Student: The target is a SnoaL-like protein from Gammaproteobacteria: MRIDQVEPQNEAQREQLRLVRHWEQTYNTDVGRLVRECYAPDAHLCFNSAEVRGHEQLLRVCEGVFGACPTRRMRVDHVHFSGVDTVILEAAILDLAQPEFYSPFCTILTVRDGRIATDRTYLEPTRWPGLAGAVAHVSPGGLGRKDP

The starting binder is an antibody Fv: VH: QVQLQQSDAELVKPGASVKISCKASGYNIINSAIHWVKQKPEQGLEWIGYIVTVDDITKYNEKFKGKATLTADKSSSTAYMQLNSLTSEDSAVYFCKMHKPLYWGQGTTLTVSS VL: DIVMTQSQKFMSTSLGNRVSVTCKASQNVYNNLAWFQQKPGQSPKTLIYSATTRFSGVPDRFTGSGSGTDFTLTINNVQSEDLAEYFCQQTQFGNPTFGGGTKLEIK

Backbone model:
Amino acid sequence: MRIDQVEPQNEAQREQLRLVRHWEQTYNTDVGRLVRECYAPDAHLCFNSAEVRGHEQLLRVCEGVFGACPTRRMRVDHVHFSGVDTVILEAAILDLAQPEFYSPFCTILTVRDGRIATDRTYLEPTRWPGLAGAVAHVSPGGLGRKDP
Amino acid sequence: QVQLQQSDAELVKPGASVKISCKASGYNIINSAIHWVKQKPEQGLEWIGYIVTVDDITKYNEKFKGKATLTADKSSSTAYMQLNSLTSEDSAVYFCKMHKPLYWGQGTTLTVSS
Amino acid sequence: DIVMTQSQKFMSTSLGNRVSVTCKASQNVYNNLAWFQQKPGQSPKTLIYSATTRFSGVPDRFTGSGSGTDFTLTINNVQSEDLAEYFCQQTQFGNPTFGGGTKLEIK
């Protein structure tokens, strides 16, 4: 369902949608607020196979990708609810300096106590400026595949 | 040909404010982030912050929060940096710089003297 | 903040020689490193970005190499107009930070 057409069916979904809108807004305006206000202190994130844990590591990754591309923006296109605590997003990285740039991604978020507890993001590594360098400091092996 | 033209040198008194301009020609400033950099004589370069001119999103070096304010005028392709509560420690050459493409302005010398 | 170290503050060479300016990052900055030239009394000019890519109009005698923490700007066939100070800058993490600079003198 397109994010501007989503009709939440219960209070949990309404709260999740509010969090997703705040997540999009803070990503695009202030990554410090994004990390503090949207993610649990013990949040566990994966960008493909790269693992990121907690606020300090996540902030470093966010600073890295915005350092590489200050004109980057994220746009949520579709929202899908699953169970009581999971939201799946179809989104894209855009670049205000390159209107034709389009880097779609999918993320699976679990929500606990109004915060993102887990964030599994699937993306095209070559179309996410600065991410490979940013995760190399916090996740040995980088964006490559991991053994099961 | 991309050029960044900065405003003329300023001589100001302590406690005053100054607004330095950075006008782009040969490139639409909307399509970039504009960085500001401080250089004191015989010292290194220090990053102040940037502004993304399309949507006015800023990021500052914490050392310059409250000291510097970055704004932009999209219609004139001009970025601005205002420096407040000036002291002798603010005397420096200030540069604007595009994030991409990486062109530098010519610099604006600020002298704060009582 | 990431510390960018240029261990030689001064270098001296002769016309036509090859010189290498080094820059070391305190952390891995991948390839998000730029080199700038600042001639006396002038603003910086961009030579190299993304560690190895020459900026528009920069002669091919300037080359950048390295990745991660160790970076080199090589100037082949040094010319009299290369009298300048050379700075590196990282933009990968935190505040963008600059090296302390290397002043190149021509004998």

How does it sit?

Tutor: Every structure and outcome here is a computer prediction, not a measurement. Numbering is sequential along each chain, and binder residues are marked heavy or light.

Heavy A33, Y50, V52 and H99 surround target P70, with heavy H99 also hydrogen-bonding to the backbone of target A68. Heavy V54 rests on target L96, heavy I57 meets target T29, and heavy D55 forms a salt bridge with target R73. Light F93 lies against target R60, G64, A134 and H137, with light Q27, Y30 and Q92 making contacts nearby.

Student: Does light N28->T give stronger binding than the start?

Tutor: Yes, stronger binding is predicted, and this becomes the incumbent. In CDR-L1, the asparagine only grazes target A136, whereas threonine packs against target H137. The light G94 backbone also gains a hydrogen bond to target E63, so the branched side chain may help seat the light chain.

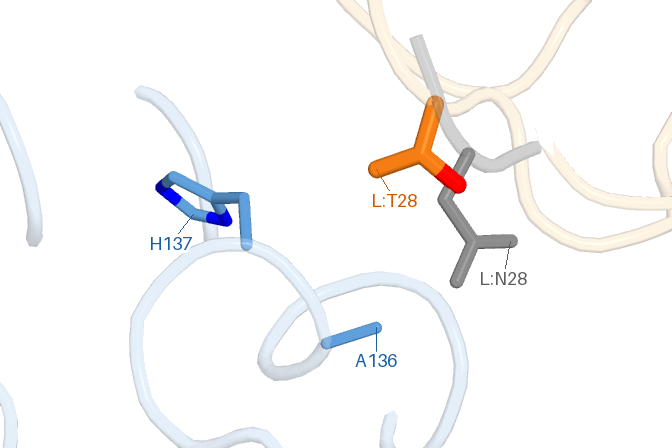
Light N28->T beside target A136 and H137, with the old side chain gray, the new one orange and target residues blue. Here and below, any dashes link polar atoms that lie close in one sampled model; some don't hold up in repeat predictions, and the text doesn't count them.

Student: What happens with heavy Y50->N + heavy D55->E + light G94->F?

Tutor: Predicted binding gets far weaker. The original residues engage target P70, R73 and E63 respectively. The variant cannot be placed reliably, so its contacts are unknown and no one mutation can be blamed.

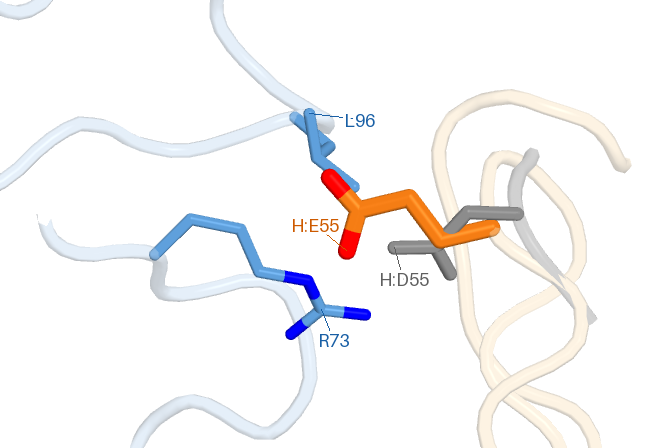
Heavy D55->E, laid onto the incumbent's pose, with target R73 and L96.

Student: Is heavy A33->D better, worse or the same as the incumbent?

Tutor: Far worse, as modelled. This CDR-H1 residue still touches target P70 and now reaches T71, but the hydrogen bonds from heavy H99 and light G94 disappear. Gains elsewhere, including a salt bridge from heavy K100 to target D95, do not compensate. Burying a charge against proline is probably costly.

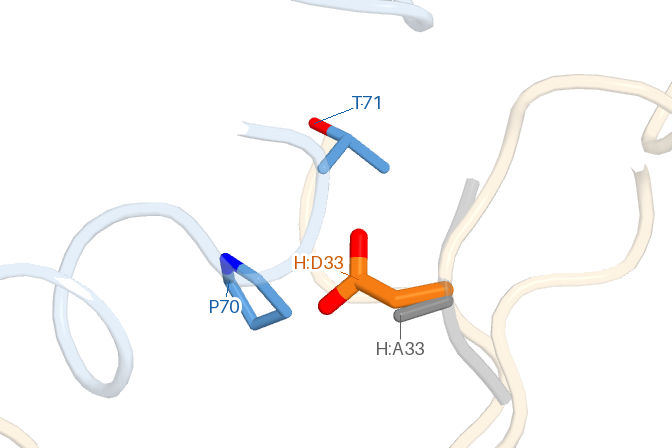
Heavy A33->D with target P70 and T71.

Student: Does heavy S32->D + heavy I57->L + light G94->T make the binder stick better?

Tutor: No, computed binding is worse. Heavy position 32 stays marginal, and the leucine keeps target T29 but lets go of R73. Light T94 bonds to the backbone of target E63, while light F93 loses target H137. The lost packing may outweigh new hydrogen bonds from light Q92.

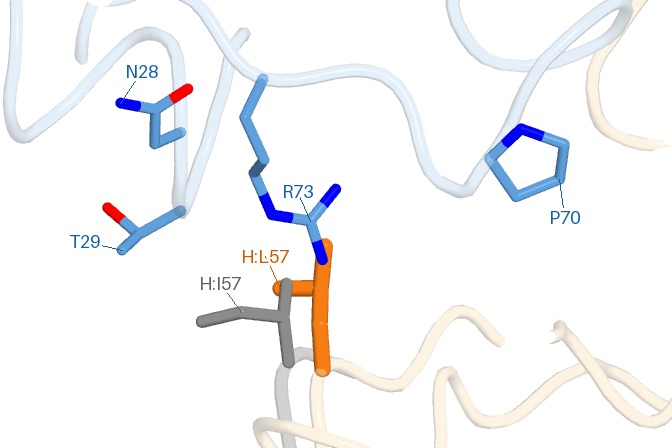
Heavy I57->L with target N28, T29, P70 and R73.

Student: Does light F93->E strengthen binding?

Tutor: No, it is predicted to weaken. In CDR-L3, glutamate makes a salt bridge with target R60 but gives up the ring's packing on G64, A134 and H137. At target E63, a salt bridge from heavy K59 appears and the light G94 bond goes. Broad aromatic coverage seems worth more than these charge pairs.

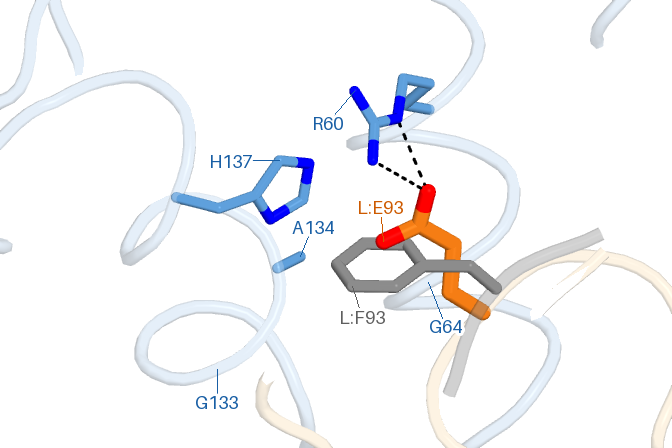
Light F93->E with target R60, G64, A134 and H137.

Student: What if we go with heavy D55->E + light F93->I + light G94->V?

Tutor: Modelled binding falls sharply. This step alters the salt bridge partner of target R73, the ring against H137 and the glycine bonded to E63. There is no dependable pose to show which contacts survive.

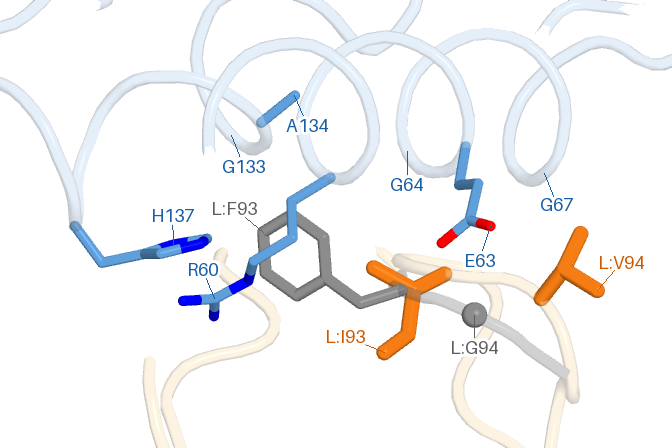
Light F93->I + light G94->V with target R60, E63, G64, A134 and H137.

Student: How does heavy V52->I compare with the incumbent?

Tutor: It is predicted to be worse. Either side chain at this CDR-H2 position touches target P70 and T71, but the light G94 bond to target E63 is lost. Perhaps an extra carbon in a snug spot shifts the whole Fv.

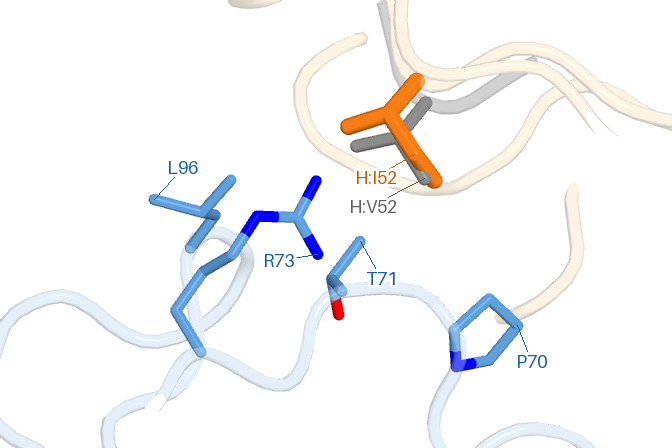
Heavy V52->I with target P70, T71, R73 and L96.

Student: Would heavy S32->L + heavy V54->W + heavy I57->S help it stick?

Tutor: No, expected binding is far worse. The leucine only brushes target T71, as serine did, and tryptophan stays on target L96. Heavy S57 trades packing on target T29 and R73 for a hydrogen bond to R73, and the light G94 bond disappears. Either lost packing or added bulk could be responsible.

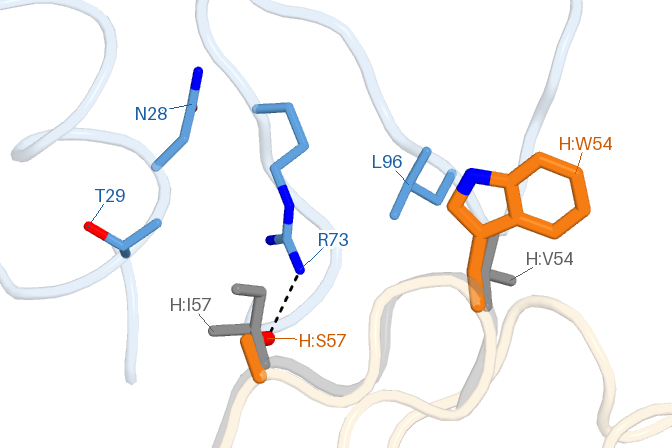
Heavy I57->S + heavy V54->W with target N28, T29, R73 and L96.

Student: Does heavy Y50->K bring stronger binding?

Tutor: No, predicted binding weakens greatly, and no trustworthy pose emerges. The tyrosine lies against target P70, and aromatic faces pair well with proline rings. A flexible, charged lysine presumably cannot supply that surface.

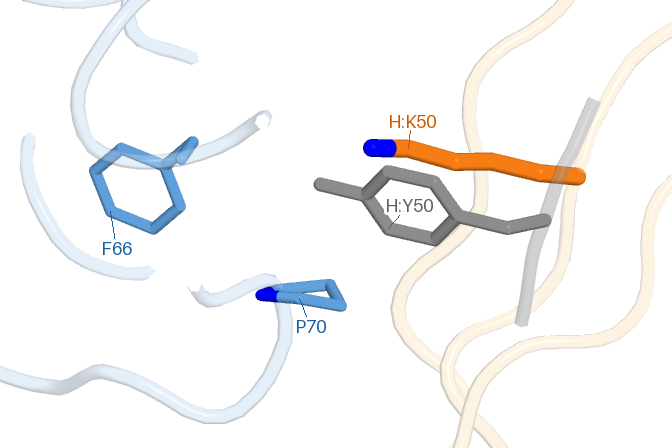
Heavy Y50->K with target F66 and P70.

Student: What happens with heavy T53->P + heavy V54->E + light F93->Y?

Tutor: Computed binding gets weaker. Tyrosine keeps the phenylalanine's packing and adds hydrogen bonds to target H137 and the backbone of A134. The cost may lie in CDR-H2, where glutamate puts a charge on hydrophobic target L96, and proline, though without steady target contact, could distort the loop.

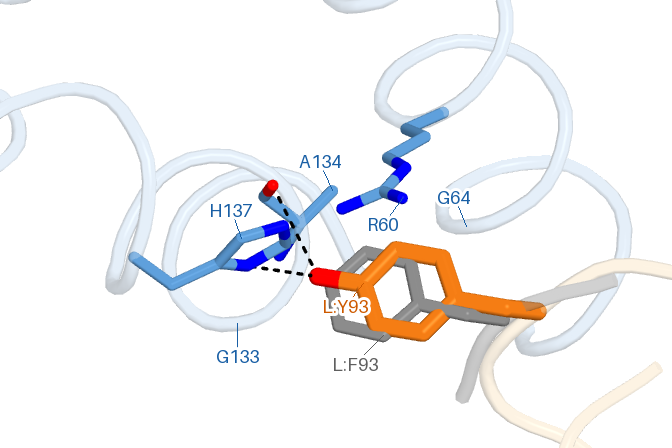
Light F93->Y with target R60, G64, A134 and H137.

Student: Is heavy Y50->R + heavy I57->W + light T28->P better, worse or the same?

Tutor: Far worse, by prediction. Arginine still touches target P70, and tryptophan adds target F66 and a bond to the backbone of T29. But proline only skims target H137, and the light G94 bond is lost. Removing the tyrosine may hurt, as it appears to with lysine, but this step does not isolate it.

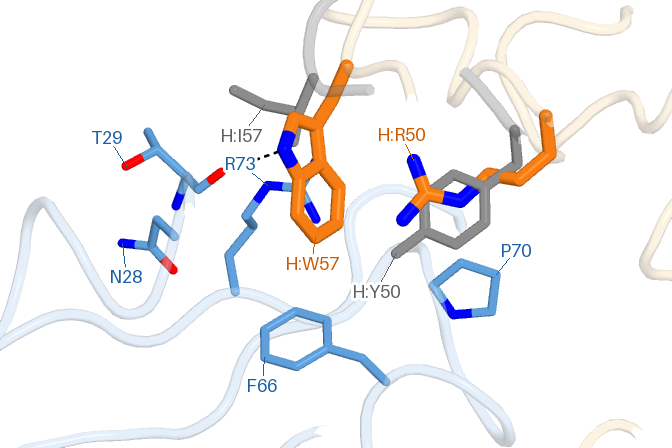
Heavy I57->W + heavy Y50->R with target T29, F66, P70 and R73.

Student: Does heavy V54->Y + heavy I57->T + light F93->Y improve the grip?

Tutor: No, modelled binding is worse. Light Y93 again adds hydrogen bonds, and heavy Y54 remains on target L96. Heavy T57, like serine earlier, bonds to target R73 but loses the isoleucine's packing, which may be a poor trade.

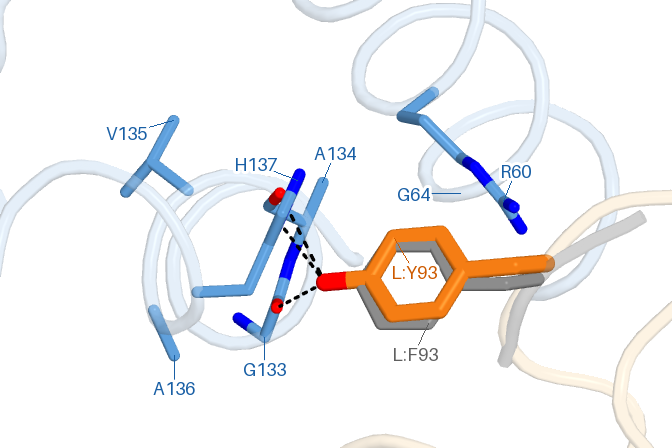
Light F93->Y with target R60, G64, G133, A134 and H137.

Student: Does heavy Y50->W + heavy I57->R + light F93->N bind more strongly than the incumbent?

Tutor: No, it is expected to bind far more weakly. Tryptophan keeps target P70, but arginine brings a like charge near target R73, and asparagine hardly reaches the surface phenylalanine covered. Despite new contacts at target D95 and A97, heavy V52 loses target T71, heavy V54 loses target L96, and the light G94 bond goes. Repulsion and lost packing may both contribute.

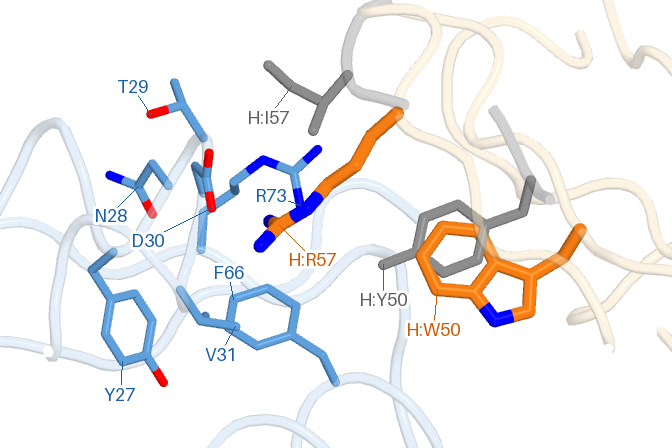
Heavy I57->R + heavy Y50->W with target T29, F66 and R73.

Student: What if we go with heavy D56->G + light T91->S + light F93->Y?

Tutor: Predicted binding improves, and this becomes the incumbent. Light Y93 leaves target G64 but keeps R60, A134 and H137, hydrogen-bonding to H137 and the backbones of G133, A134 and H137. Heavy position 56 has no steady contact before or after, and light position 91 still only grazes target G67.

The tyrosine hydroxyl is a tempting explanation, but the same mutation appears in two losing steps. Its partners there may mask a benefit, or glycine and serine here may help the loops settle, so the credit belongs to the set.

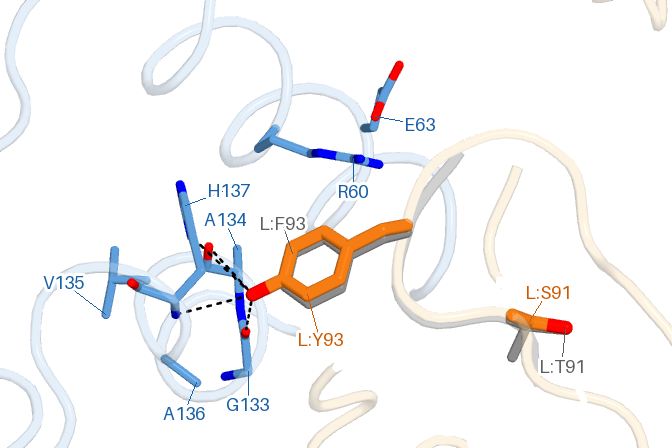
Light F93->Y + light T91->S with target R60, E63, G133, A134 and H137.

Student: Is heavy A33->L + heavy I57->F + heavy H99->N better, worse or the same as that incumbent?

Tutor: Far worse in the prediction. Heavy A33 and H99 flank target P70, and heavy I57 lies on target T29 and R73. Crowding around the proline is plausible, but the variant has no reliable pose to confirm it.

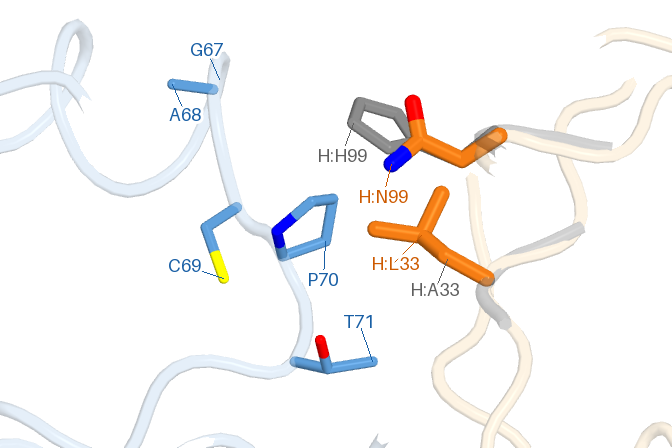
Heavy H99->N + heavy A33->L, laid onto the incumbent's pose, with target A68, P70 and T71.

Student: Which design comes out best overall?

Tutor: The one carrying light N28->T + heavy D56->G + light T91->S + light F93->Y. It has a confidently modelled interface and is predicted to bind better than the start.

Its sequence is: VH: QVQLQQSDAELVKPGASVKISCKASGYNIINSAIHWVKQKPEQGLEWIGYIVTVDGITKYNEKFKGKATLTADKSSSTAYMQLNSLTSEDSAVYFCKMHKPLYWGQGTTLTVSS VL: DIVMTQSQKFMSTSLGNRVSVTCKASQTVYNNLAWFQQKPGQSPKTLIYSATTRFSGVPDRFTGSGSGTDFTLTINNVQSEDLAEYFCQQSQYGNPTFGGGTKLEIK

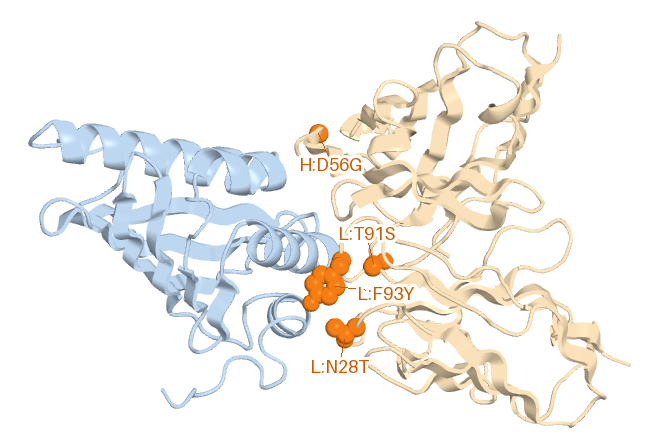
The final complex, with the target pale blue, the binder pale orange and side chains that differ from the start as orange spheres.

Student: What does this target want from a binder?

Tutor: The predictions favor a close fit around target P70: small heavy A33, aromatic heavy Y50 and compact heavy V52, alongside heavy H99 bonding to the target backbone. They also favor keeping hydrophobic heavy V54 and I57 on target L96 and T29, and acidic heavy D55 at target R73, though that evidence comes from combined mutations.

On the light chain, they favor threonine at 28 and an aromatic ring at 93 spanning target R60, A134 and H137, with tyrosine in the best combination. Light G94 seems worth keeping, since many weaker variants lose its bond to target E63. They argue against charge or extra bulk around target P70, and against giving up broad packing for an isolated salt bridge or hydrogen bond.